# Reading a nanobody interface on a ParB/Srx domain

The target, a ParB/Srx family N-terminal domain-containing protein from Pelosinus baikalensis: MSEFTVSGVPVHCAYNDLADITTLIPNPRNPNQHPQKQIELLAKIIKSQGWRAPITVSTRSGFVVRGHGRLLAAQFLGVGQIPVDRQDYATEAEEWADLIADNRIA

The starting binder, a 113-residue nanobody: EVQLVESGGGVVQPGGSLRLSCVASRIISRIRIAAWYRQTPGNQRDWLATIGERGRTFYADSVKGRFTVSRDNAKNTVYLQMNSLRPEDTALYYCRDQIRGYWGQGTLVTVSS

In silico complex, binder last:
Amino acid sequence: MSEFTVSGVPVHCAYNDLADITTLIPNPRNPNQHPQKQIELLAKIIKSQGWRAPITVSTRSGFVVRGHGRLLAAQFLGVGQIPVDRQDYATEAEEWADLIADNRIA
Amino acid sequence: EVQLVESGGGVVQPGGSLRLSCVASRIISRIRIAAWYRQTPGNQRDWLATIGERGRTFYADSVKGRFTVSRDNAKNTVYLQMNSLRPEDTALYYCRDQIRGYWGQGTLVTVSS
């Protein structure tokens, strides 16, 4: 059986859509900075191990909620499509809480 | 490093219009995703609008229908057209490279009679 890949990168995670990377918008409320060295390391990991988690995108706002560093790494790699998990959030506050929780755990 | 320079701020009467510009160095990098924010004294910066790499636009509810973000990739420039201005739009307006997180220095908009 051939390994499933998207834009040349193996996919080892659940997802509910494949998105063109140029349509993904980082959350404008994301407070984190992402040092270039950290992005380059993450890109190497994704290239070698594939996607172990999708990028979470809010259906309410259209913004990325989880995986900002991984998005930047994918852009560094030059991939065209990536696996995403489109999730509903009832309110802006719920979306913000998930954004902040992801940044604290990272 | 990308340097962002906002311009076009000034004093206008209520109901007036202004067009803000944000330019990045053409030699250094291209803005892929840009956003506009504003800040009043004592408050956090409020997000206003974002324009994506393919030109898709997003707006905060407070400015939807009055403000329009656009871009000219040949000039590496992003614009914020502000119409029907109100006194509560008085603020320091910032442009941000939303990918790399760089901020401009801000341009002041004052709406008063």

All structures and outcomes described here come from computation, and none from experiment. Residues are numbered sequentially along each chain, without an antibody numbering scheme.

The site on the target runs from D20 on a strand, through helical I21, T22 and T23, into a loop spanning L24 to R29. A second loop adds S61, G62 and F63, and the helical residues L72 and Q75 complete the surface.

In the starting nanobody, CDR1 residue I33 rests against target I25 and P26. Framework Y37 hydrogen-bonds to the backbone of target P28, while framework W47 lies against target P28 and F63. CDR2 contributes E53, R54 and F58, and CDR3 contributes Q98 and I99. Each mutant is made from the incumbent, the best design so far, and compared with it.

## T50I

Binder T50, in CDR2, only grazes target I25 and P28. What happens when isoleucine replaces it?

Result: The mutant is a better predicted binder and becomes the incumbent. I50 sits against target I25 and F63. Isoleucine keeps threonine's branched shape but exchanges the hydroxyl for more hydrocarbon, which probably suits these nonpolar neighbors. The gain comes even though binder Q98 loses its hydrogen bond to the target P26 backbone and its contact with P28, and binder I99 leaves target L72.

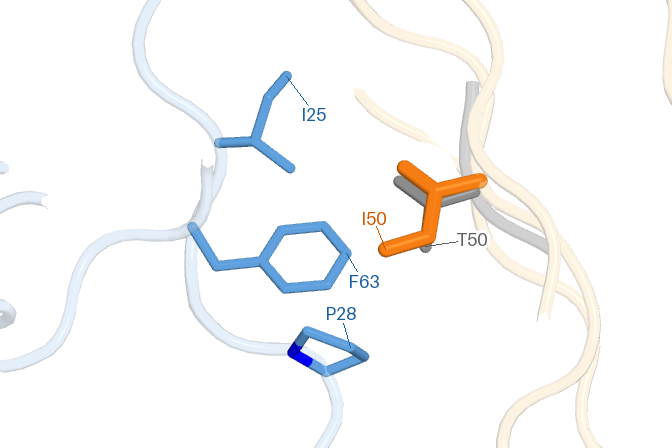
T50I beside target I25, P28 and F63, with the old side chain in gray, the new one in orange and target residues in blue. Here and below, any dashes link polar atoms that lie close in one sampled model; the text follows the consensus of the predictions, so the two can differ.

## R54L

Binder R54, in CDR2, forms a salt bridge with target D20, hydrogen-bonds to T22 and leans on T23. How does leucine do here?

Result: The mutation is computed to be unfavorable, and R54 stays. L54 touches only target T22. Leucine has neither a charge nor a side-chain hydrogen-bond donor, so the lost polar interactions are the likely cost.

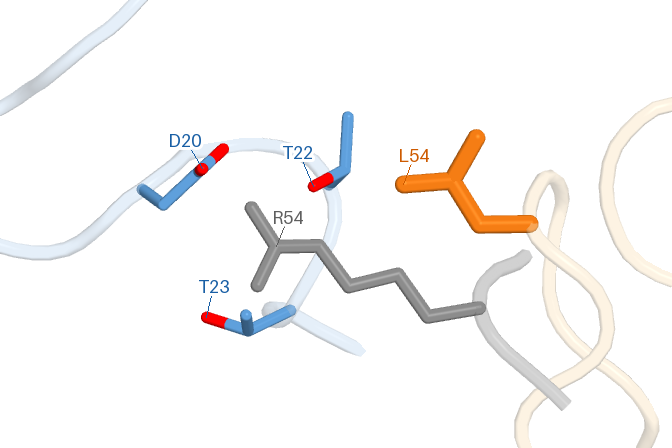
R54L with target D20, T22 and T23.

## E53D

Binder E53, also in CDR2, lies against target T22. What follows from shortening it by one carbon while keeping its charge?

Result: This is a poorer predicted binder, so the incumbent stands. D53 still meets target T22, and the contacts do not explain the decline. A carboxylate held closer to the backbone may be harder to accommodate.

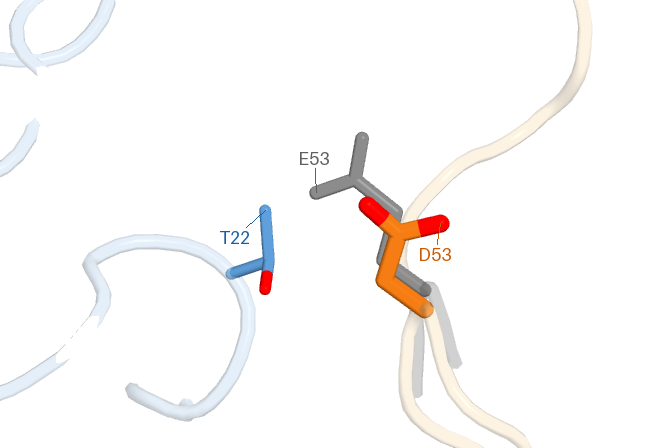
E53D next to target T22.

## R32H

Binder R32, in CDR1, makes only a glancing contact with target Q75. What is the effect of histidine?

Result: The mutant is a far poorer predicted binder and is set aside. The model cannot place it reliably on the target. So faint a contact does not account for this, though arginine might support the CDR1 conformation or supply a useful charge.

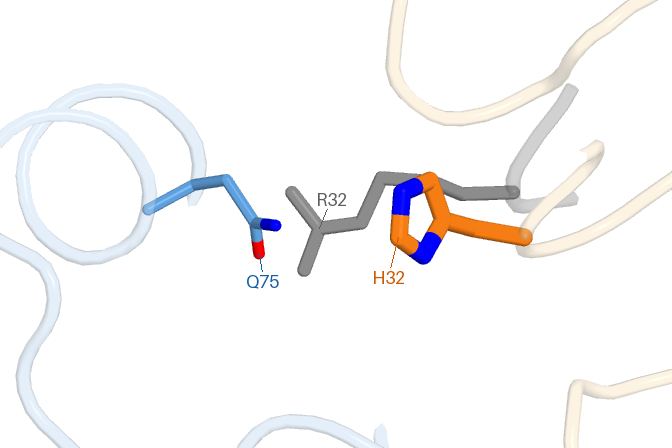
R32H near target Q75.

## I50F and I99W

In the incumbent, I50 contacts target I25 and F63, and CDR3 residue I99 contacts target Q75. How does the binder respond to aromatic rings at both positions?

Result: The pair is computed to be strongly unfavorable, with no dependable binding arrangement, and both isoleucines remain. Crowding is a plausible cause, but either ring, or both, could be responsible.

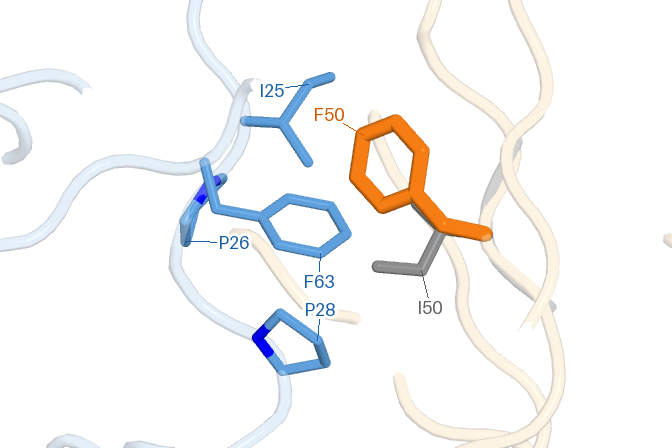
I50F laid onto the earlier design's pose, with target I25, P26, P28 and F63.

## E53Q

Binder E53 still rests against target T22. What does an amide of the same length do?

Result: A better predicted binder emerges, and Q53 is carried forward. It keeps the contact with target T22, while binder I99 regains target L72. Since aspartate did worse than glutamate, the position may prefer a longer side chain without a negative charge, perhaps because acidic target D20 is nearby.

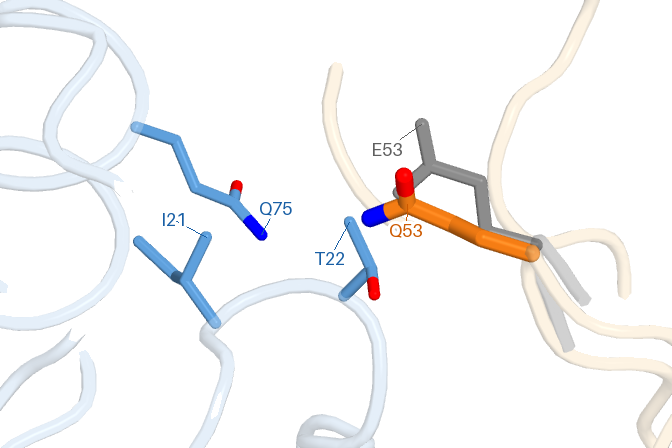
E53Q with target I21, T22 and Q75.

## R54K

Binder R54 engages target D20, T22 and T23. How does lysine, the other long, positively charged residue, compare?

Result: The mutation is computed to be roughly neutral, and the incumbent keeps R54. K54 retains the salt bridge to target D20 but loses the hydrogen bond to T22 and the contact with T23. Set beside the leucine mutant, this suggests that the charge pair is the main contribution of this position.

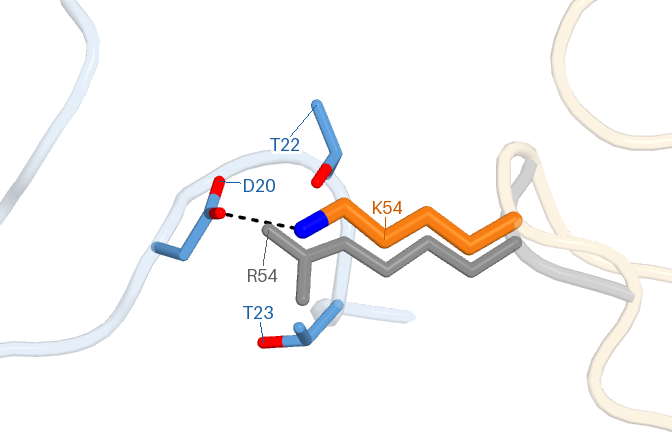
R54K with target D20, T22 and T23.

## F58G

The ring of binder F58, in CDR2, covers target I25 and F63. What happens when the side chain is removed?

Result: The change is computed to be highly unfavorable and is not kept. No trustworthy complex is predicted. Glycine presumably leaves this hydrophobic patch uncovered, and it may also loosen the binder's backbone.

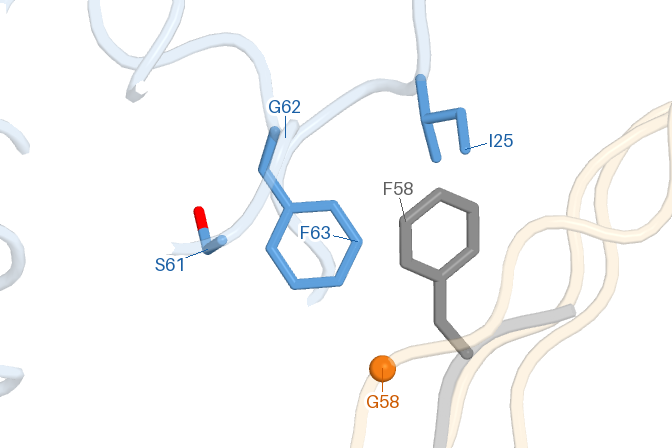
F58G with target I25, S61, G62 and F63.

## R32W and I50M

Binder R32 brushes target Q75, and binder I50 now touches target I25, P28 and F63. What do tryptophan at 32 and methionine at 50 do together?

Result: They give a much poorer predicted binder whose position on the target is uncertain, and neither is retained. The earlier R32H result makes the loss of arginine a suspect, but methionine's own effect cannot be separated out.

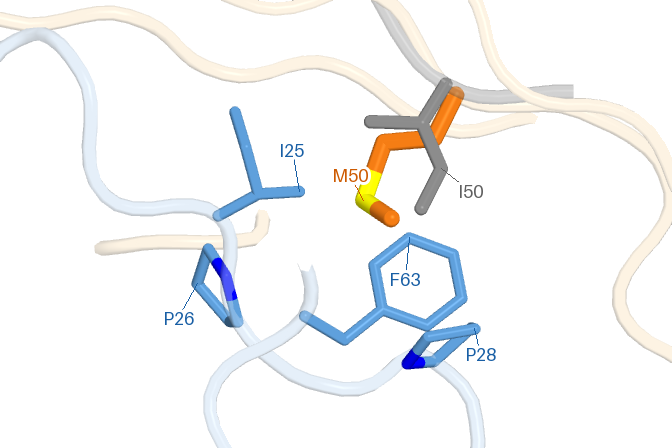
I50M with target I25, P26, P28 and F63.

## I99K

Binder I99 sits against target L72. How does lysine fare at this CDR3 position?

Result: Lysine is computed to be very unfavorable, leaving no reliable docked structure, so I99 stays. The mutation probably trades a good hydrophobic contact for a charge that is costly to bury beside leucine.

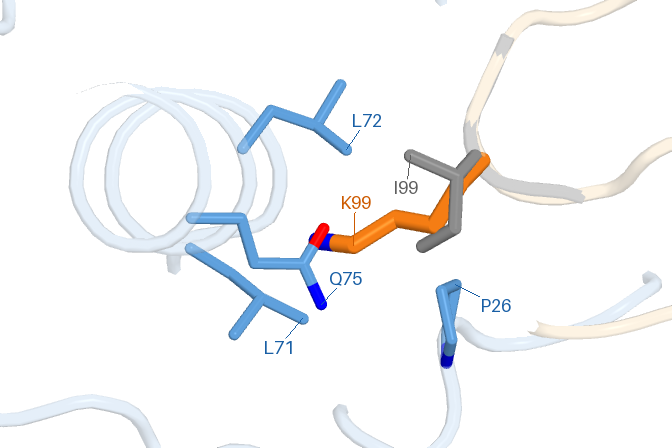
I99K laid onto the earlier design's pose, with target P26, L71, L72 and Q75.

## Q53N

Binder Q53 contacts target T22. What comes of keeping the amide on a shorter side chain?

Result: The mutant is a far poorer predicted binder, which the model cannot dock with confidence, and Q53 is retained. Shortening this residue has now hurt with both an acid and an amide, so length appears to matter. The single contact with target T22 does not explain why the loss is so large.

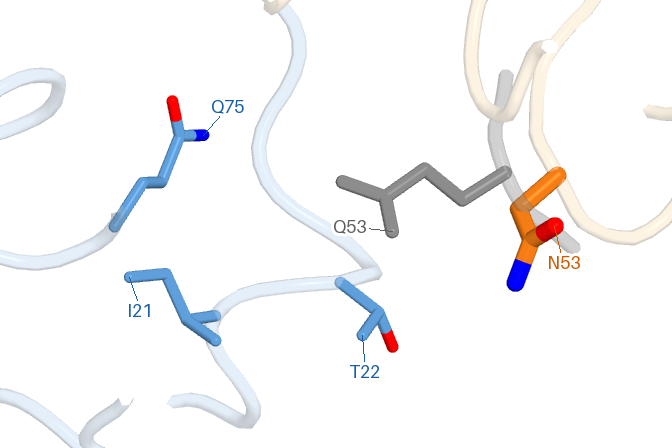
Q53N with target I21, T22 and Q75.

## F58R

Binder F58 lies across target I25 and F63. What if arginine, also large and flat at its tip, takes its place?

Result: This substitution is computed to be strongly unfavorable and is dropped. It yields no convincing complex. Taken with F58G, it suggests that bulk alone is insufficient and that the patch needs a nonpolar partner.

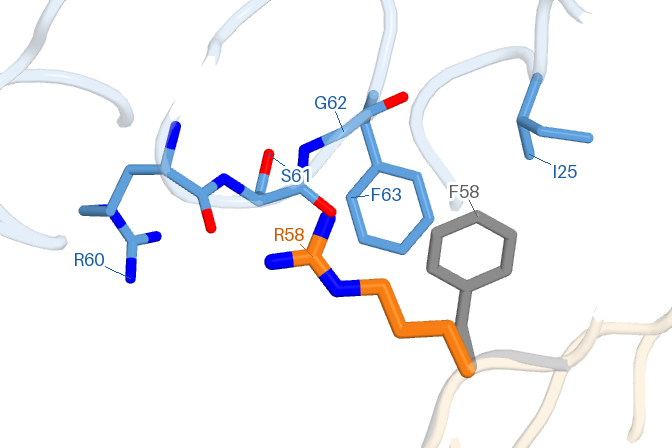
F58R laid onto the earlier design's pose, with target I25, R60, S61, G62 and F63.

## I50L and F58G

Binder I50 and F58 both touch target I25 and F63, and I50 also reaches P28. What is the effect of leucine at 50 combined with glycine at 58?

Result: The double mutant is a much poorer predicted binder with no well-defined placement, and the incumbent is unchanged. F58G has a similar effect alone. Leucine evidently does not rescue it, but little else can be inferred about L50.

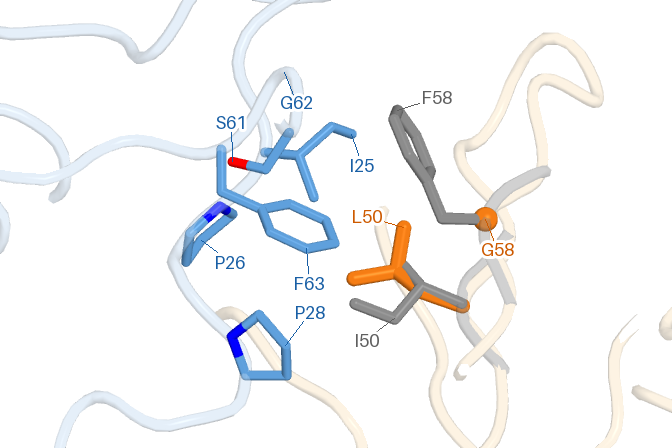
I50L and F58G laid onto the earlier design's pose, with target I25, P26, P28, S61, G62 and F63.

## R54L and I99H

Binder R54 pairs with target D20 and contacts T22 and T23, while binder I99 meets target L72. How do leucine and histidine perform in these two places?

Result: Together they are computed to be highly unfavorable, and both are discarded. The model finds no reliable way to seat the mutant. R54L alone caused a smaller decline in an earlier incumbent, so the more polar histidine may add to the damage, although it is not tested by itself.

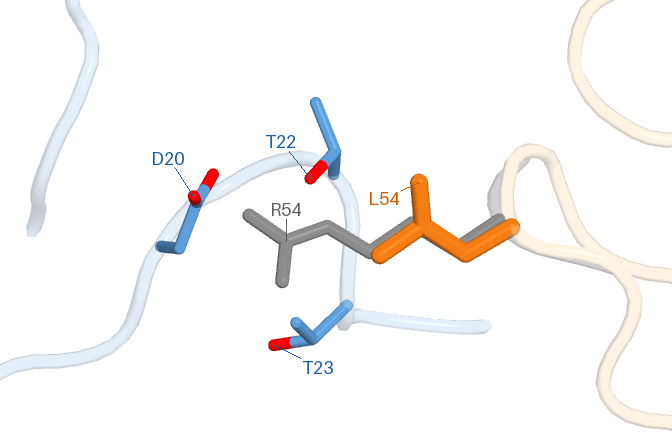
R54L with target D20, T22 and T23.

## I50V and Q98V

Binder I50 contacts target I25, P28 and F63, whereas CDR3 residue Q98 now only skims target P26 and P28. What happens with valine at both positions?

Result: The combination is a better predicted binder, and both valines enter the incumbent. V50 contacts target P28 alone, and V98 settles against target P26. A nonpolar residue may suit the proline ring better than a glutamine that has lost its hydrogen bond. Neither mutation is tested separately, so the credit cannot be assigned.

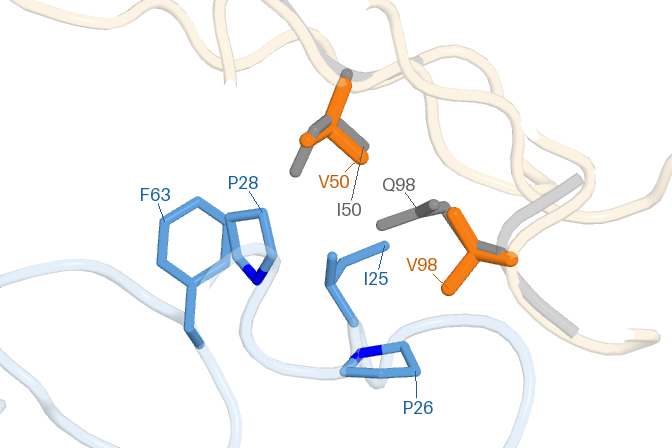
I50V and Q98V with target I25, P26, P28 and F63.

## I33Y

Binder I33, in CDR1, rests against target I25 and P26. How does tyrosine behave there?

Result: The mutant is a far poorer predicted binder, with no credible bound arrangement, so I33 remains. The larger, rigid ring and its hydroxyl probably do not fit where isoleucine meets the target loop.

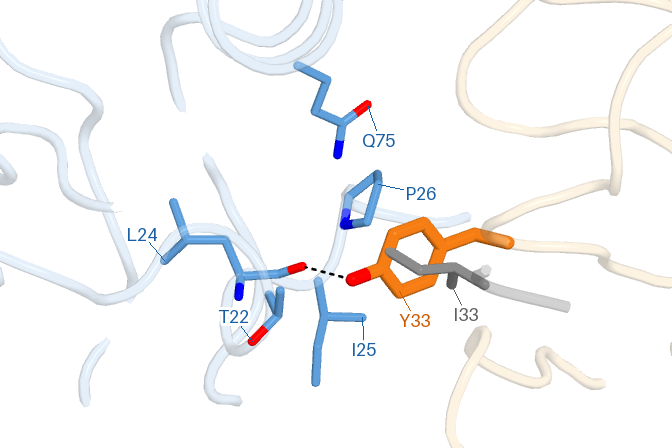
I33Y with target T22, L24, I25, P26 and Q75.

## V98M

Binder V98 touches target P26. What does the longer, unbranched methionine do?

Result: The mutation is computed to be favorable, and M98 joins the incumbent. It contacts both target P26 and P28, and binder Y37 gains a packing contact with P28. A flexible nonpolar chain seems able to span the two prolines where valine reaches only one.

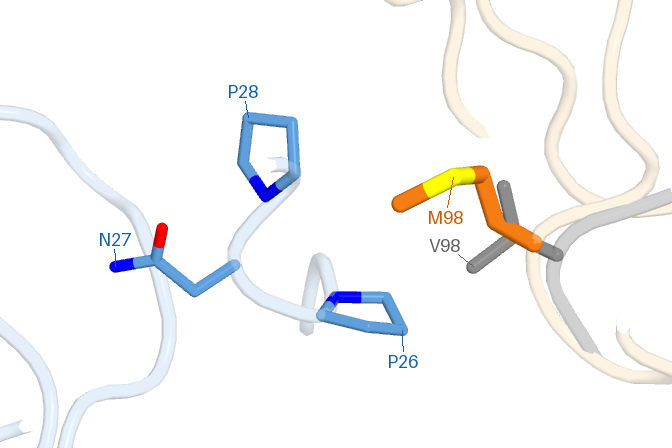
V98M with target P26, N27 and P28.

## The best design

The overall best is the incumbent after V98M: EVQLVESGGGVVQPGGSLRLSCVASRIISRIRIAAWYRQTPGNQRDWLAVIGQRGRTFYADSVKGRFTVSRDNAKNTVYLQMNSLRPEDTALYYCRDMIRGYWGQGTLVTVSS

It differs from the start by T50V, E53Q and Q98M. It is a far better predicted binder than the starting nanobody, and its interface is modelled with confidence. In this complex, binder V50 contacts target P28 and F63, and binder I99 contacts target L72 and Q75.

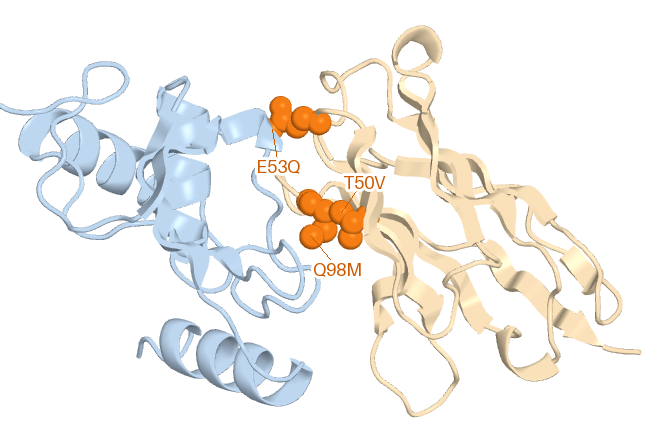
The whole final complex, with the target in pale blue, the binder in pale orange and side chains that differ from the start as orange spheres.

## What this target wants

The predictions favor close nonpolar coverage of target I25, P26, P28 and F63. On the binder, that means isoleucine at 33, phenylalanine at 58, a compact branched residue such as valine or isoleucine at 50, and methionine at 98 to reach both prolines. Isoleucine at 99 extends the coverage to target L72. Framework Y37 and W47 also meet this surface, but their importance is untested.

At the polar edge, the predictions favor a positive charge at binder 54, arginine or lysine, to pair with target D20, and glutamine at binder 53 against target T22. They also favor keeping binder R32 despite its slight contact.

The computed outcomes argue against tyrosine at binder 33, histidine at 32, shorter side chains at 53, leucine at 54, glycine or arginine at 58, and lysine at 99. Phenylalanine, methionine and leucine at 50, tryptophan at 32, and tryptophan or histidine at 99 appear only in unfavorable double mutants, so the case against each is weaker.